Interviewer: What is the target, and where does the binder sit on it?

Designer: It is a phage gp6-like head-tail connector protein from Lactobacillales. The binder, an antibody Fv, covers a mostly helical site that mixes aromatic patches with many acidic side chains. Every structure and outcome here is computed, not measured.

Interviewer: The target sequence is: MVILDSIKKSMRIDHTIDDDFIQQLIDTAGEYIKSAIDSSATDKDMDNYQQFDLAVSLLTQHWYLNRQEASSERIPVTVQALVQQMRGAYYANH

The starting binder is: VH: QVQLVQSGAEVKKPGASVKVSCKASGYPILYSTMNWMRQAPGQGLEWMGWILKIVDKAKYADKFQGRVTFTLDTSISTAYMELSRLRSDDTAVYYCARLPSSYNSKDSYWGQGTLVTVSS VL: DVVMTQSPLSLPVTLGQPASISCRSSQSLVRSDGNTSLHWYLQKPGQSPQLLIYKVSNRASGVPDRFSGSGSGTDFTLKISRVEAEDVGVYYCMQSQLLPYTFGQGTKLEIK

In silico complex, binder last:
């Protein structure tokens, strides 16, 4: 769903130097957000949550832009809000 | 290039605790899950859980919940697993690893393993 | 928990012959993008496990093309087209789709 090129366009990145690192961040963000909704949630459950891709994208961009900062927020408030919305939808259907 | 190097073998008595270290080189452990597995002699592999330091979160398999703690010190690129109230059936080789568990990740790197022997 | 069941548990094979290992999950390993987080590891004697196949059918870097994986849903297969002496060890399937992550019991491959 979230792909490398879309993240790079959002951050106006024209080089390939950080491609492997950004892909790692996408992978980690997706894994974390899925686990934060419910530890048993599957990718099938995420297909019906249009906020999932947005949350993954925002968390990835947050980690990338703040990779040099020791005091960066771990998870932005915006991402936390999306996770809570998806948790509500998940429990309503399960 | 990527290397996970674990601390040496340990012999413990029942009721003690053990802390196994796992030093990473060649990749940033802050942005990756660090998984812990164990393997009893002659037995299969068992996942114990993971830690993700960037969000300061750990997940533990239910079997180990309450007895295991994962920590990670990014300044020395080292992860730790501590298992308390040891029993003889905790005798196993303990592994740290990066697993292909995410959304497009294909990487897998394992430490060499740490034998923990629990005997009276 | 997803229970992963391997068959057979012991697999003696004549050198140069094919081998096949089955892995079944107690729940469907469904993924929206058509990928399934089902992986195969080989643990050679005295070594740490090493990744052979990731996401059902993709060979890890450096893995010979005589190894192949297939399957979907709950049924997965690892095939070795021509067994070599270096293939000796214990093969594990592992799922990382659902927490907790779980391994099969292992299949010990030996040269007969």
């Amino acid at each position: 769903m979230v792909i490398l090129d879309s993240i790079k366009k959002s951050m106006r990145i024209d080089h390939t130097i950080d491609d492997d690192f950004i892909q790692q961040l996408i992978d980690t963000a997706g894994e974390y957000i899925k686990s934060a909704i419910d530890s048993s949630a599957t990718d099938k459950d995420m297909d019906n949550y249009q906020q999932f891709d947005l949350a993954v994208s925002l968390l990835t961009q947050h980690w990338y832009l703040n990779r040099q900062e020791a005091s960066s927020e771990r998870i932005p408030v915006t991402v936390q809000a999306l996770v809570q919305q998806m948790r509500g939808a998940y429990y309503a259907n399960h | 290039q990527v290397q996970l190097v674990q601390s040496g073998a340990e012999v413990k008595k029942p009721g003690a605790s053990v802390k196994v270290s796992c030093k990473a080189s060649g990749y940033p452990i802050l942005y990756s899950t660090m998984n812990w597995m164990r393997q009893a002699p002659g037995q299969g592999l068992e996942w114990m859980g993971w830690i993700l330091k960037i969000v300061d979160k750990a997940k533990y398999a239910d079997k180990f919940q309450g007895r295991v703690t994962f920590t990670l010190d990014t300044s020395i690129s080292t992860a730790y697993m501590e298992l308390s109230r040891l029993r003889s059936d905790d005798t196993a080789v303990y592994y740290c690893a990066r697993l292909p568990s995410s959304y497009n990740s294909k990487d897998s790197y394992w430490g060499q393993g740490t034998l923990v022997t629990v005997s009276s | 928990d997803v229970v992963m069941t391997q068959s057979p548990l012991s697999l003696p094979v004549t050198l140069g012959q094919p081998a096949s290992i089955s892995c079944r999950s107690s729940q469907s390993l469904v993924r929206s993008d058509g990928n399934t987080s089902l992986h195969w590891y080989l643990q050679k004697p005295g070594q740490s496990p090493q990744l052979l196949i990731y996401k059902v059918s993709n060979r890890a870097s450096g893995v010979p093309d005589r190894f192949s994986g297939s399957g979907s849903g709950t049924d997965f297969t690892l095939k070795i087209s021509r067994v070599e002496a270096e293939d000796v060890g214990v093969y594990y399937c592992m799922q990382s789709q659902l927490l907790p992550y779980t391994f099969g019991q292992g299949t010990k491959l030996e040269i007969k």

HC and LC mark the binder's heavy and light chains, each numbered sequentially. In the first trial, is the binder predicted to bind better or worse after HC Val55 to Trp and HC Ser102 to Lys?

Designer: Val55, in CDR-H2, rests on target Tyr32 and Ile75, while Ser102, in CDR-H3, grazes target Glu31. Far worse, the prediction says. No reliable pose emerges. Tryptophan may crowd a spot that suits valine, but either substitution could be responsible. The starting design remains the incumbent, the best so far, on which each trial builds.

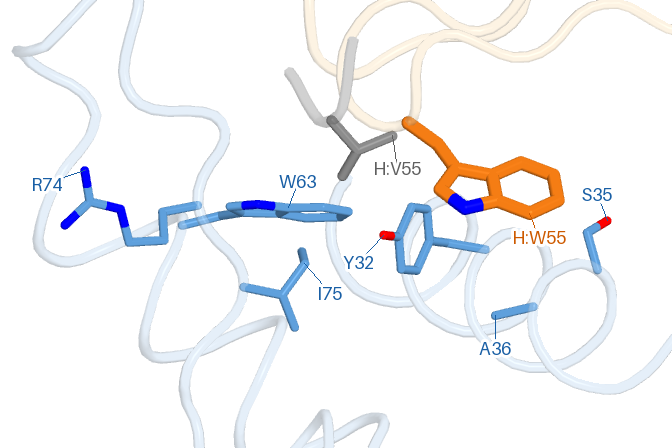
HC Val55 to Trp, with the old side chain gray, the new one orange, and target residues including Tyr32, Trp63 and Ile75 blue. Dashes in these pictures mark polar contacts in a single prediction; a bond that most other predictions lack is treated as absent in the text.

Interviewer: Is LC Leu99 to His with LC Tyr101 to Trp favourable or unfavourable for predicted binding?

Designer: In CDR-L3, Leu99 brushes target Ser35 and Ser39, and Tyr101 hydrogen-bonds to target Glu31. Neither; the pair is predicted to be neutral and is not kept. His99 lies against target Ser39 with a backbone hydrogen bond, while Trp101 loses the bond to Glu31, so gain and loss may cancel.

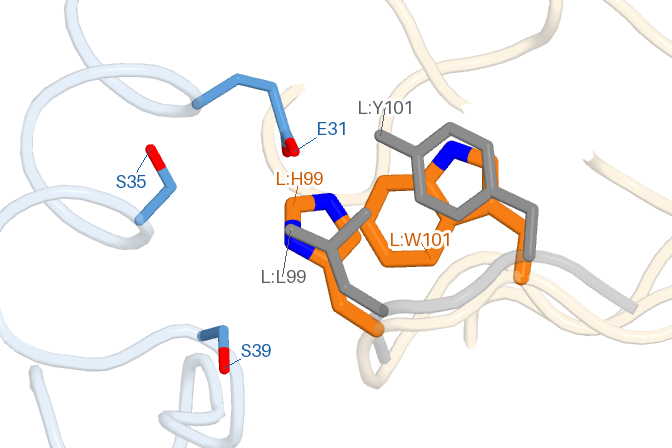
LC Leu99 to His and Tyr101 to Trp, with target Glu31, Ser35 and Ser39.

Interviewer: Does HC Trp50 to Tyr with HC Ser102 to Tyr give better computed affinity than the incumbent has?

Designer: Both old residues skim target Glu31, and Trp50, in CDR-H2, also skims Ser35. No, poorer predicted affinity. With no dependable pose, contacts cannot explain it, and neither tyrosine can be blamed alone.

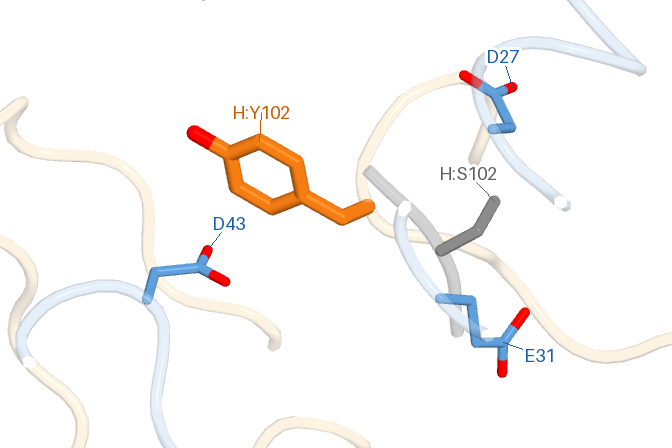
HC Ser102 to Tyr, laid onto the earlier design's pose, with target Asp27, Glu31 and Asp43.

Interviewer: Is modelled binding preserved with HC Lys57 to Pro and LC Leu98 to Phe?

Designer: Lys57, in CDR-H2, just reaches target Tyr32, and Leu98, in CDR-L3, leans on target Thr42. Yes, essentially preserved in the prediction, and the incumbent stays. Phe98 still meets Thr42, suggesting that the ring adds little. Pro57 makes no lasting contact, and HC Asp56 loses its salt bridge to target Arg74.

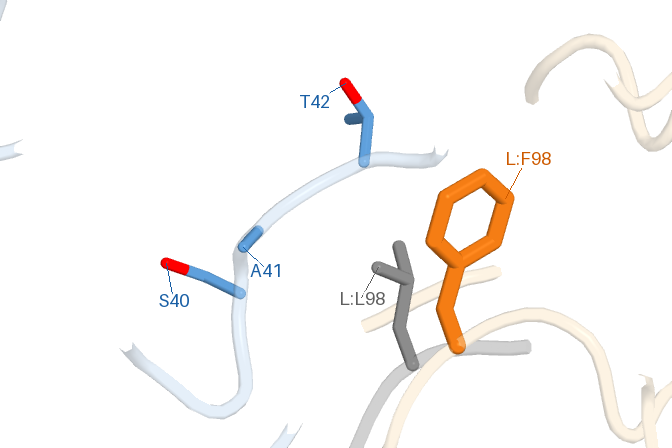
LC Leu98 to Phe, with target Ser40, Ala41 and Thr42.

Interviewer: Would HC Ile54 to Asp and HC Asn104 to Ser be expected to strengthen the grip?

Designer: Ile54, in CDR-H2, sits against target Trp63, and Asn104, in CDR-H3, lightly touches target Gln23 and Asp27. No, the modelled grip weakens, and the pose is uncertain. A carboxylate is costly to bury against an aromatic ring, which may be the cause, though the serine could contribute.

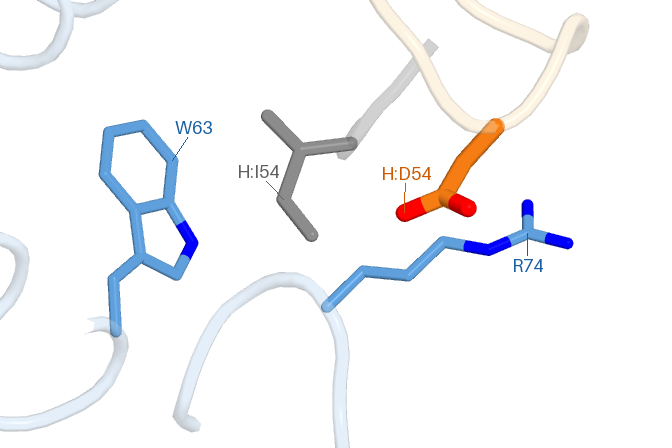
HC Ile54 to Asp, laid onto the earlier design's pose, with target Trp63 and Arg74.

Interviewer: Could HC Asp56 to Tyr and HC Arg98 to Gln give a tighter predicted hold?

Designer: Asp56, in CDR-H2, forms a salt bridge with target Arg74, and Arg98, in CDR-H3, hydrogen-bonds to target Gln24. No, a looser hold is expected. There is no trustworthy pose to read, but losing a positive charge near this acidic surface may hurt.

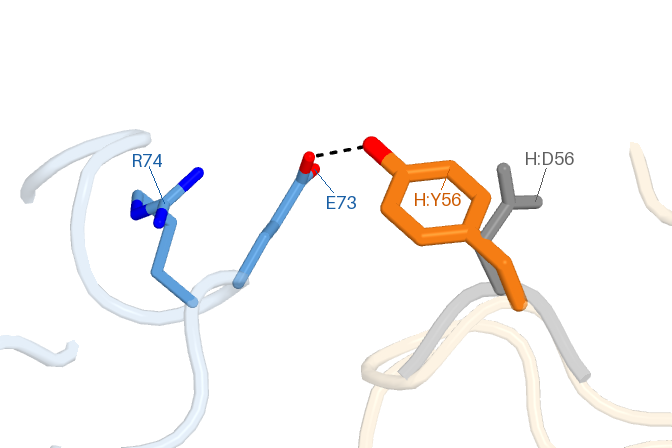
HC Asp56 to Tyr, with target Glu73 and Arg74.

Interviewer: Is it expected to bind better or worse after HC Asp56 to Glu and HC Ser102 to Thr?

Designer: Asp56 still pairs with target Arg74, and Ser102 hardly meets target Glu31. Better, by prediction, so this becomes the incumbent. Thr102 hydrogen-bonds to target Lys34, whereas Glu56 gives up its bridge and sits near the like charge of target Glu73. HC Arg98 trades its hydrogen bond to target Gln24 for a salt bridge with Asp27, and HC Lys57 bonds to target Ser35. The gain may come from this wider resettling.

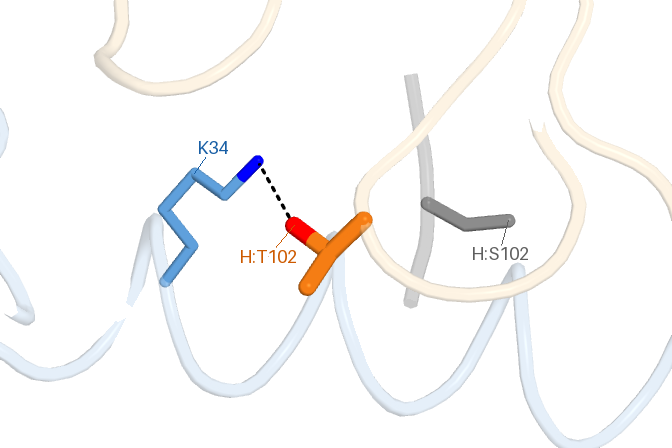
HC Ser102 to Thr, with the old binder laid onto the new pose, beside target Lys34.

Interviewer: Is HC Ser101 to Val with LC Arg31 to Lys favourable or unfavourable?

Designer: Ser101, in CDR-H3, contacts target Glu31. Arg31, in CDR-L1, lies on target Tyr49 and pairs with Asp53. Unfavourable, as computed. Val101 keeps the Glu31 contact, but Lys31 moves to target Asp43 without a salt bridge, and HC Arg98 loses its own to Asp27. The lost charge pairs are a plausible cause.

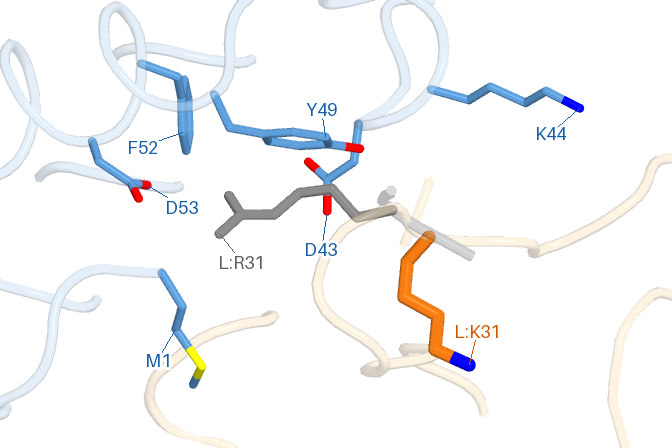
LC Arg31 to Lys, with target residues including Asp43, Tyr49 and Asp53.

Interviewer: Do HC Tyr31 to Phe and HC Leu52 to Ile improve on the incumbent's modelled affinity?

Designer: Tyr31, in CDR-H1, nestles against target Phe21 and Leu25, with a backbone hydrogen bond to Thr28. Leu52, in CDR-H2, touches target Tyr32. Yes, better predicted affinity, and both are carried forward. Phe31 keeps those contacts and adds target Trp63 and Arg67, while Ile52 adds Thr28 and Glu31. Dropping the hydroxyl may let the ring settle into a hydrophobic patch, and isoleucine's branching may fit the helix better.

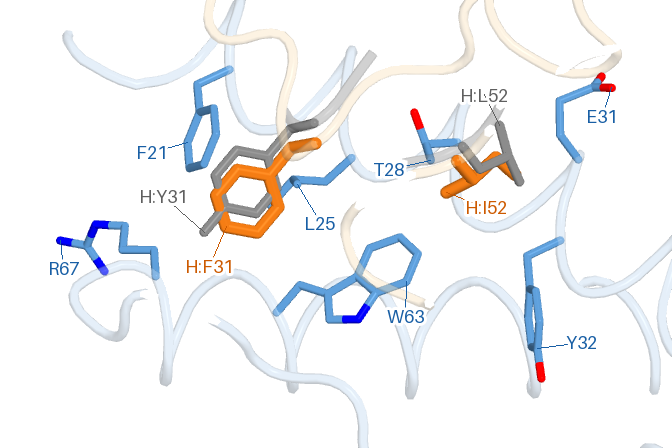
HC Tyr31 to Phe and Leu52 to Ile, with target residues including Phe21, Leu25, Tyr32 and Trp63.

Interviewer: Is computed binding preserved with HC Thr33 to His and LC Val30 to Phe?

Designer: Thr33, in CDR-H1, rests against target Glu31, while Val30, in CDR-L1, has no stable target contact. No, predicted binding is greatly reduced. Phe30 still finds no partner. His33 hydrogen-bonds to target Asp27, but the binder shifts, and HC Trp50 loses its bond to target Glu31 and its packing on Ser35. The larger histidine may push its neighbours out of place.

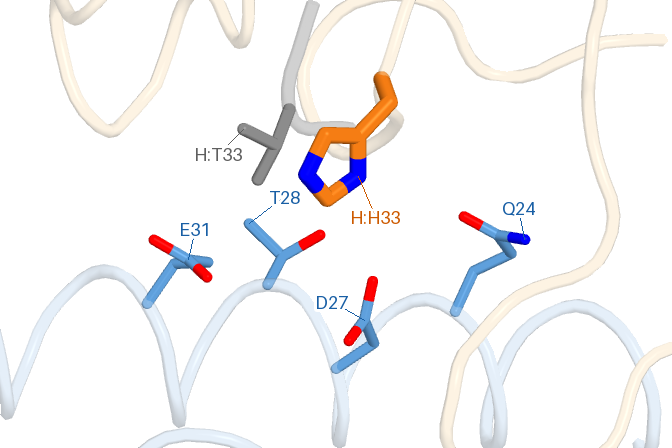
HC Thr33 to His, with target Gln24, Asp27, Thr28 and Glu31.

Interviewer: Would HC Arg98 to Lys and LC Leu99 to Lys strengthen the predicted grip?

Designer: In this incumbent, Arg98 only grazes target Gln24 and Asp27, and Leu99 lies against target Lys34 and Ser35. No, the computed grip weakens. Lys98 forms a salt bridge with target Asp27, and Lys99 with Glu31. However, Lys99 also nears the positive Lys34, and LC Arg31 loses its bridge to target Asp53. Those costs may outweigh the new pairs.

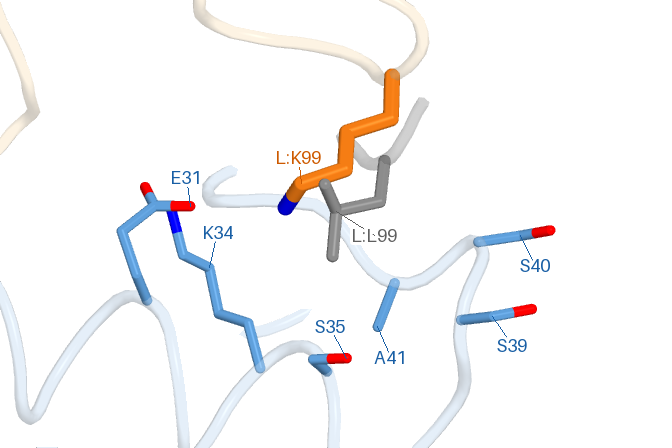
LC Leu99 to Lys, with target residues including Glu31, Lys34 and Ser35.

Interviewer: Could HC Thr102 to Tyr and LC Leu98 to Gln tighten the modelled hold?

Designer: Thr102 hydrogen-bonds to target Lys34, and Leu98 touches target Thr42. Yes, a far tighter hold is predicted, making this the incumbent. Tyr102 lies against target Asp43, Met46 and Phe52 and hydrogen-bonds to Asp47, which LC Arg31 and Ser32 now engage too. Gln98 simply stays on Thr42. The contacts suggest that tyrosine's ring and hydroxyl suit this mixed patch, though its effect is not isolated. The same tyrosine fares worse alongside HC Trp50 to Tyr in the starting design, so context seems to matter.

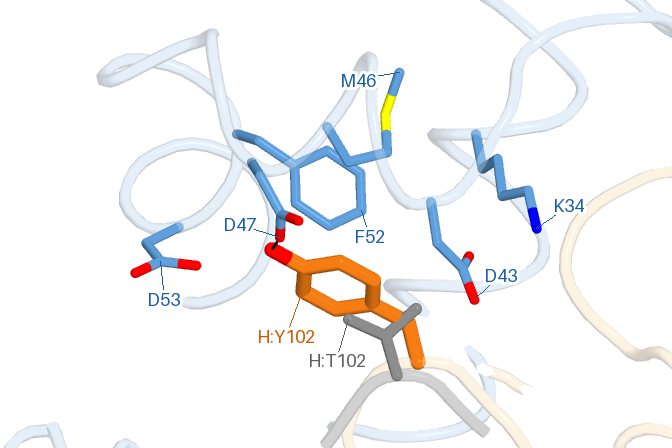
HC Thr102 to Tyr, with target residues including Asp43, Met46, Asp47 and Phe52.

Interviewer: Is it predicted to bind better or worse after HC Pro28 to Asn and HC Ile54 to Val?

Designer: Pro28, in CDR-H1, touches target Phe21 and makes a backbone hydrogen bond to Gln24. Ile54 meets target Trp63. Neither; computed binding is similar, and the incumbent stays. Asn28 keeps the bond but leaves Phe21, and Val54 still reaches Trp63, so a smaller hydrophobic residue seems tolerable there.

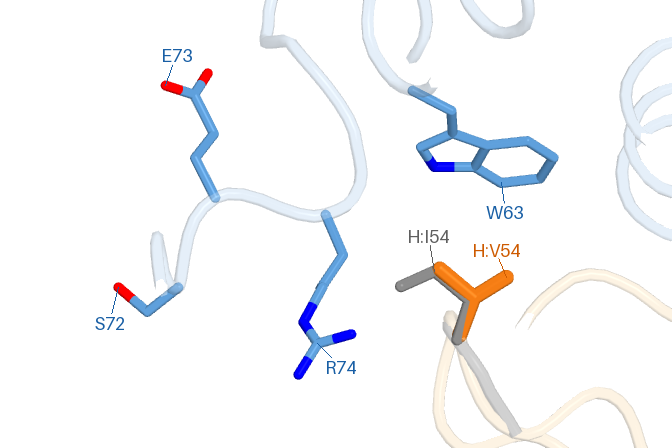
HC Ile54 to Val, with target Trp63, Ser72, Glu73 and Arg74.

Interviewer: Is LC Arg31 to Lys with LC Ser37 to Asp favourable or unfavourable?

Designer: In CDR-L1, Arg31 touches target Asp43 and pairs with Asp47, while Ser37 hydrogen-bonds to Asp43. Strongly unfavourable, as modelled. Lys31 touches both aspartates without a salt bridge, and Asp37 puts a negative charge beside Asp43. Repulsion probably compounds the lost bonds.

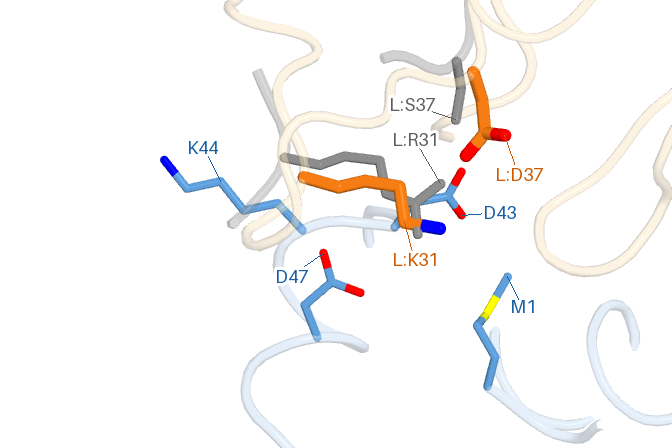
LC Arg31 to Lys and Ser37 to Asp, with target residues including Asp43 and Asp47.

Interviewer: Do HC Phe31 to Tyr and HC Tyr102 to Leu give better expected affinity than the incumbent has?

Designer: Phe31 sits among target Phe21, Leu25, Trp63 and Arg67, and Tyr102 engages target Asp43, Met46, Asp47 and Phe52. No, far poorer predicted affinity. Tyr31 loses Arg67, Leu102 keeps only Phe52, and LC Arg31 and Ser32 lose their bonds to Asp47. Lacking a ring and hydroxyl, leucine probably cannot support that network, though Tyr31 may share the cost.

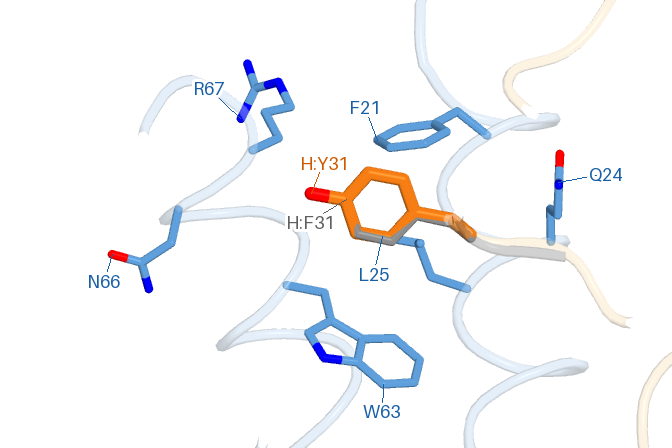
HC Phe31 to Tyr, with target residues including Phe21, Leu25, Trp63 and Arg67.

Interviewer: Which design comes out best overall?

Designer: The one carrying HC Tyr31 to Phe, Leu52 to Ile, Asp56 to Glu and Ser102 to Tyr, plus LC Leu98 to Gln. It is predicted to bind far better than the start, with a confidently modelled interface. Its sequence is: VH: QVQLVQSGAEVKKPGASVKVSCKASGYPILFSTMNWMRQAPGQGLEWMGWIIKIVEKAKYADKFQGRVTFTLDTSISTAYMELSRLRSDDTAVYYCARLPSYYNSKDSYWGQGTLVTVSS VL: DVVMTQSPLSLPVTLGQPASISCRSSQSLVRSDGNTSLHWYLQKPGQSPQLLIYKVSNRASGVPDRFSGSGSGTDFTLKISRVEAEDVGVYYCMQSQQLPYTFGQGTKLEIK

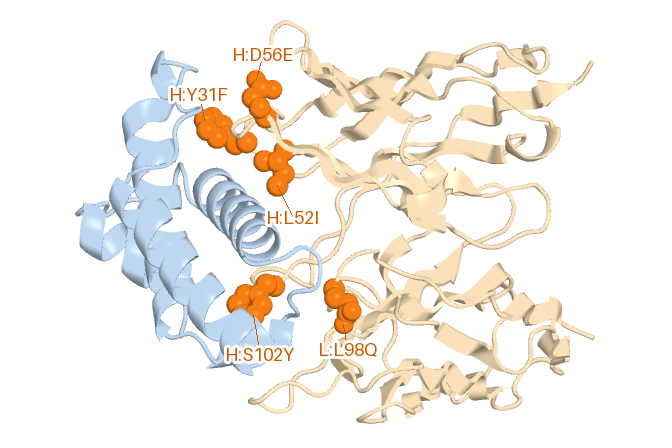
The whole final complex, with the target pale blue, the binder pale orange, and side chains that differ from the start as orange spheres.

Interviewer: What does this target want from a binder?

Designer: Because the substitutions come in pairs, single-position preferences are inferences. The predictions favour aromatic anchors: phenylalanine at HC 31 against target Phe21, Leu25 and Trp63, and tyrosine at HC 102 reaching target Phe52 and Asp47. The unchanged HC Tyr103 adds packing on target Ile26, Phe52 and Val56. Branched hydrophobic residues at HC 52, 54 and 55 cover target Tyr32 and Trp63.

For the target's acidic residues, the predictions favour arginine at LC 31 and HC 98, facing Asp47 and Asp27, and neutral hydrogen-bond donors: LC Ser37 for Asp43, and HC Trp50 and LC Tyr101 for Glu31. LC 98 appears tolerant. The predictions argue against bulky rings at HC 33 and 55, negative charge at HC 54 or LC 37, positive charge beside target Lys34, and treating lysine as a stand-in for either arginine.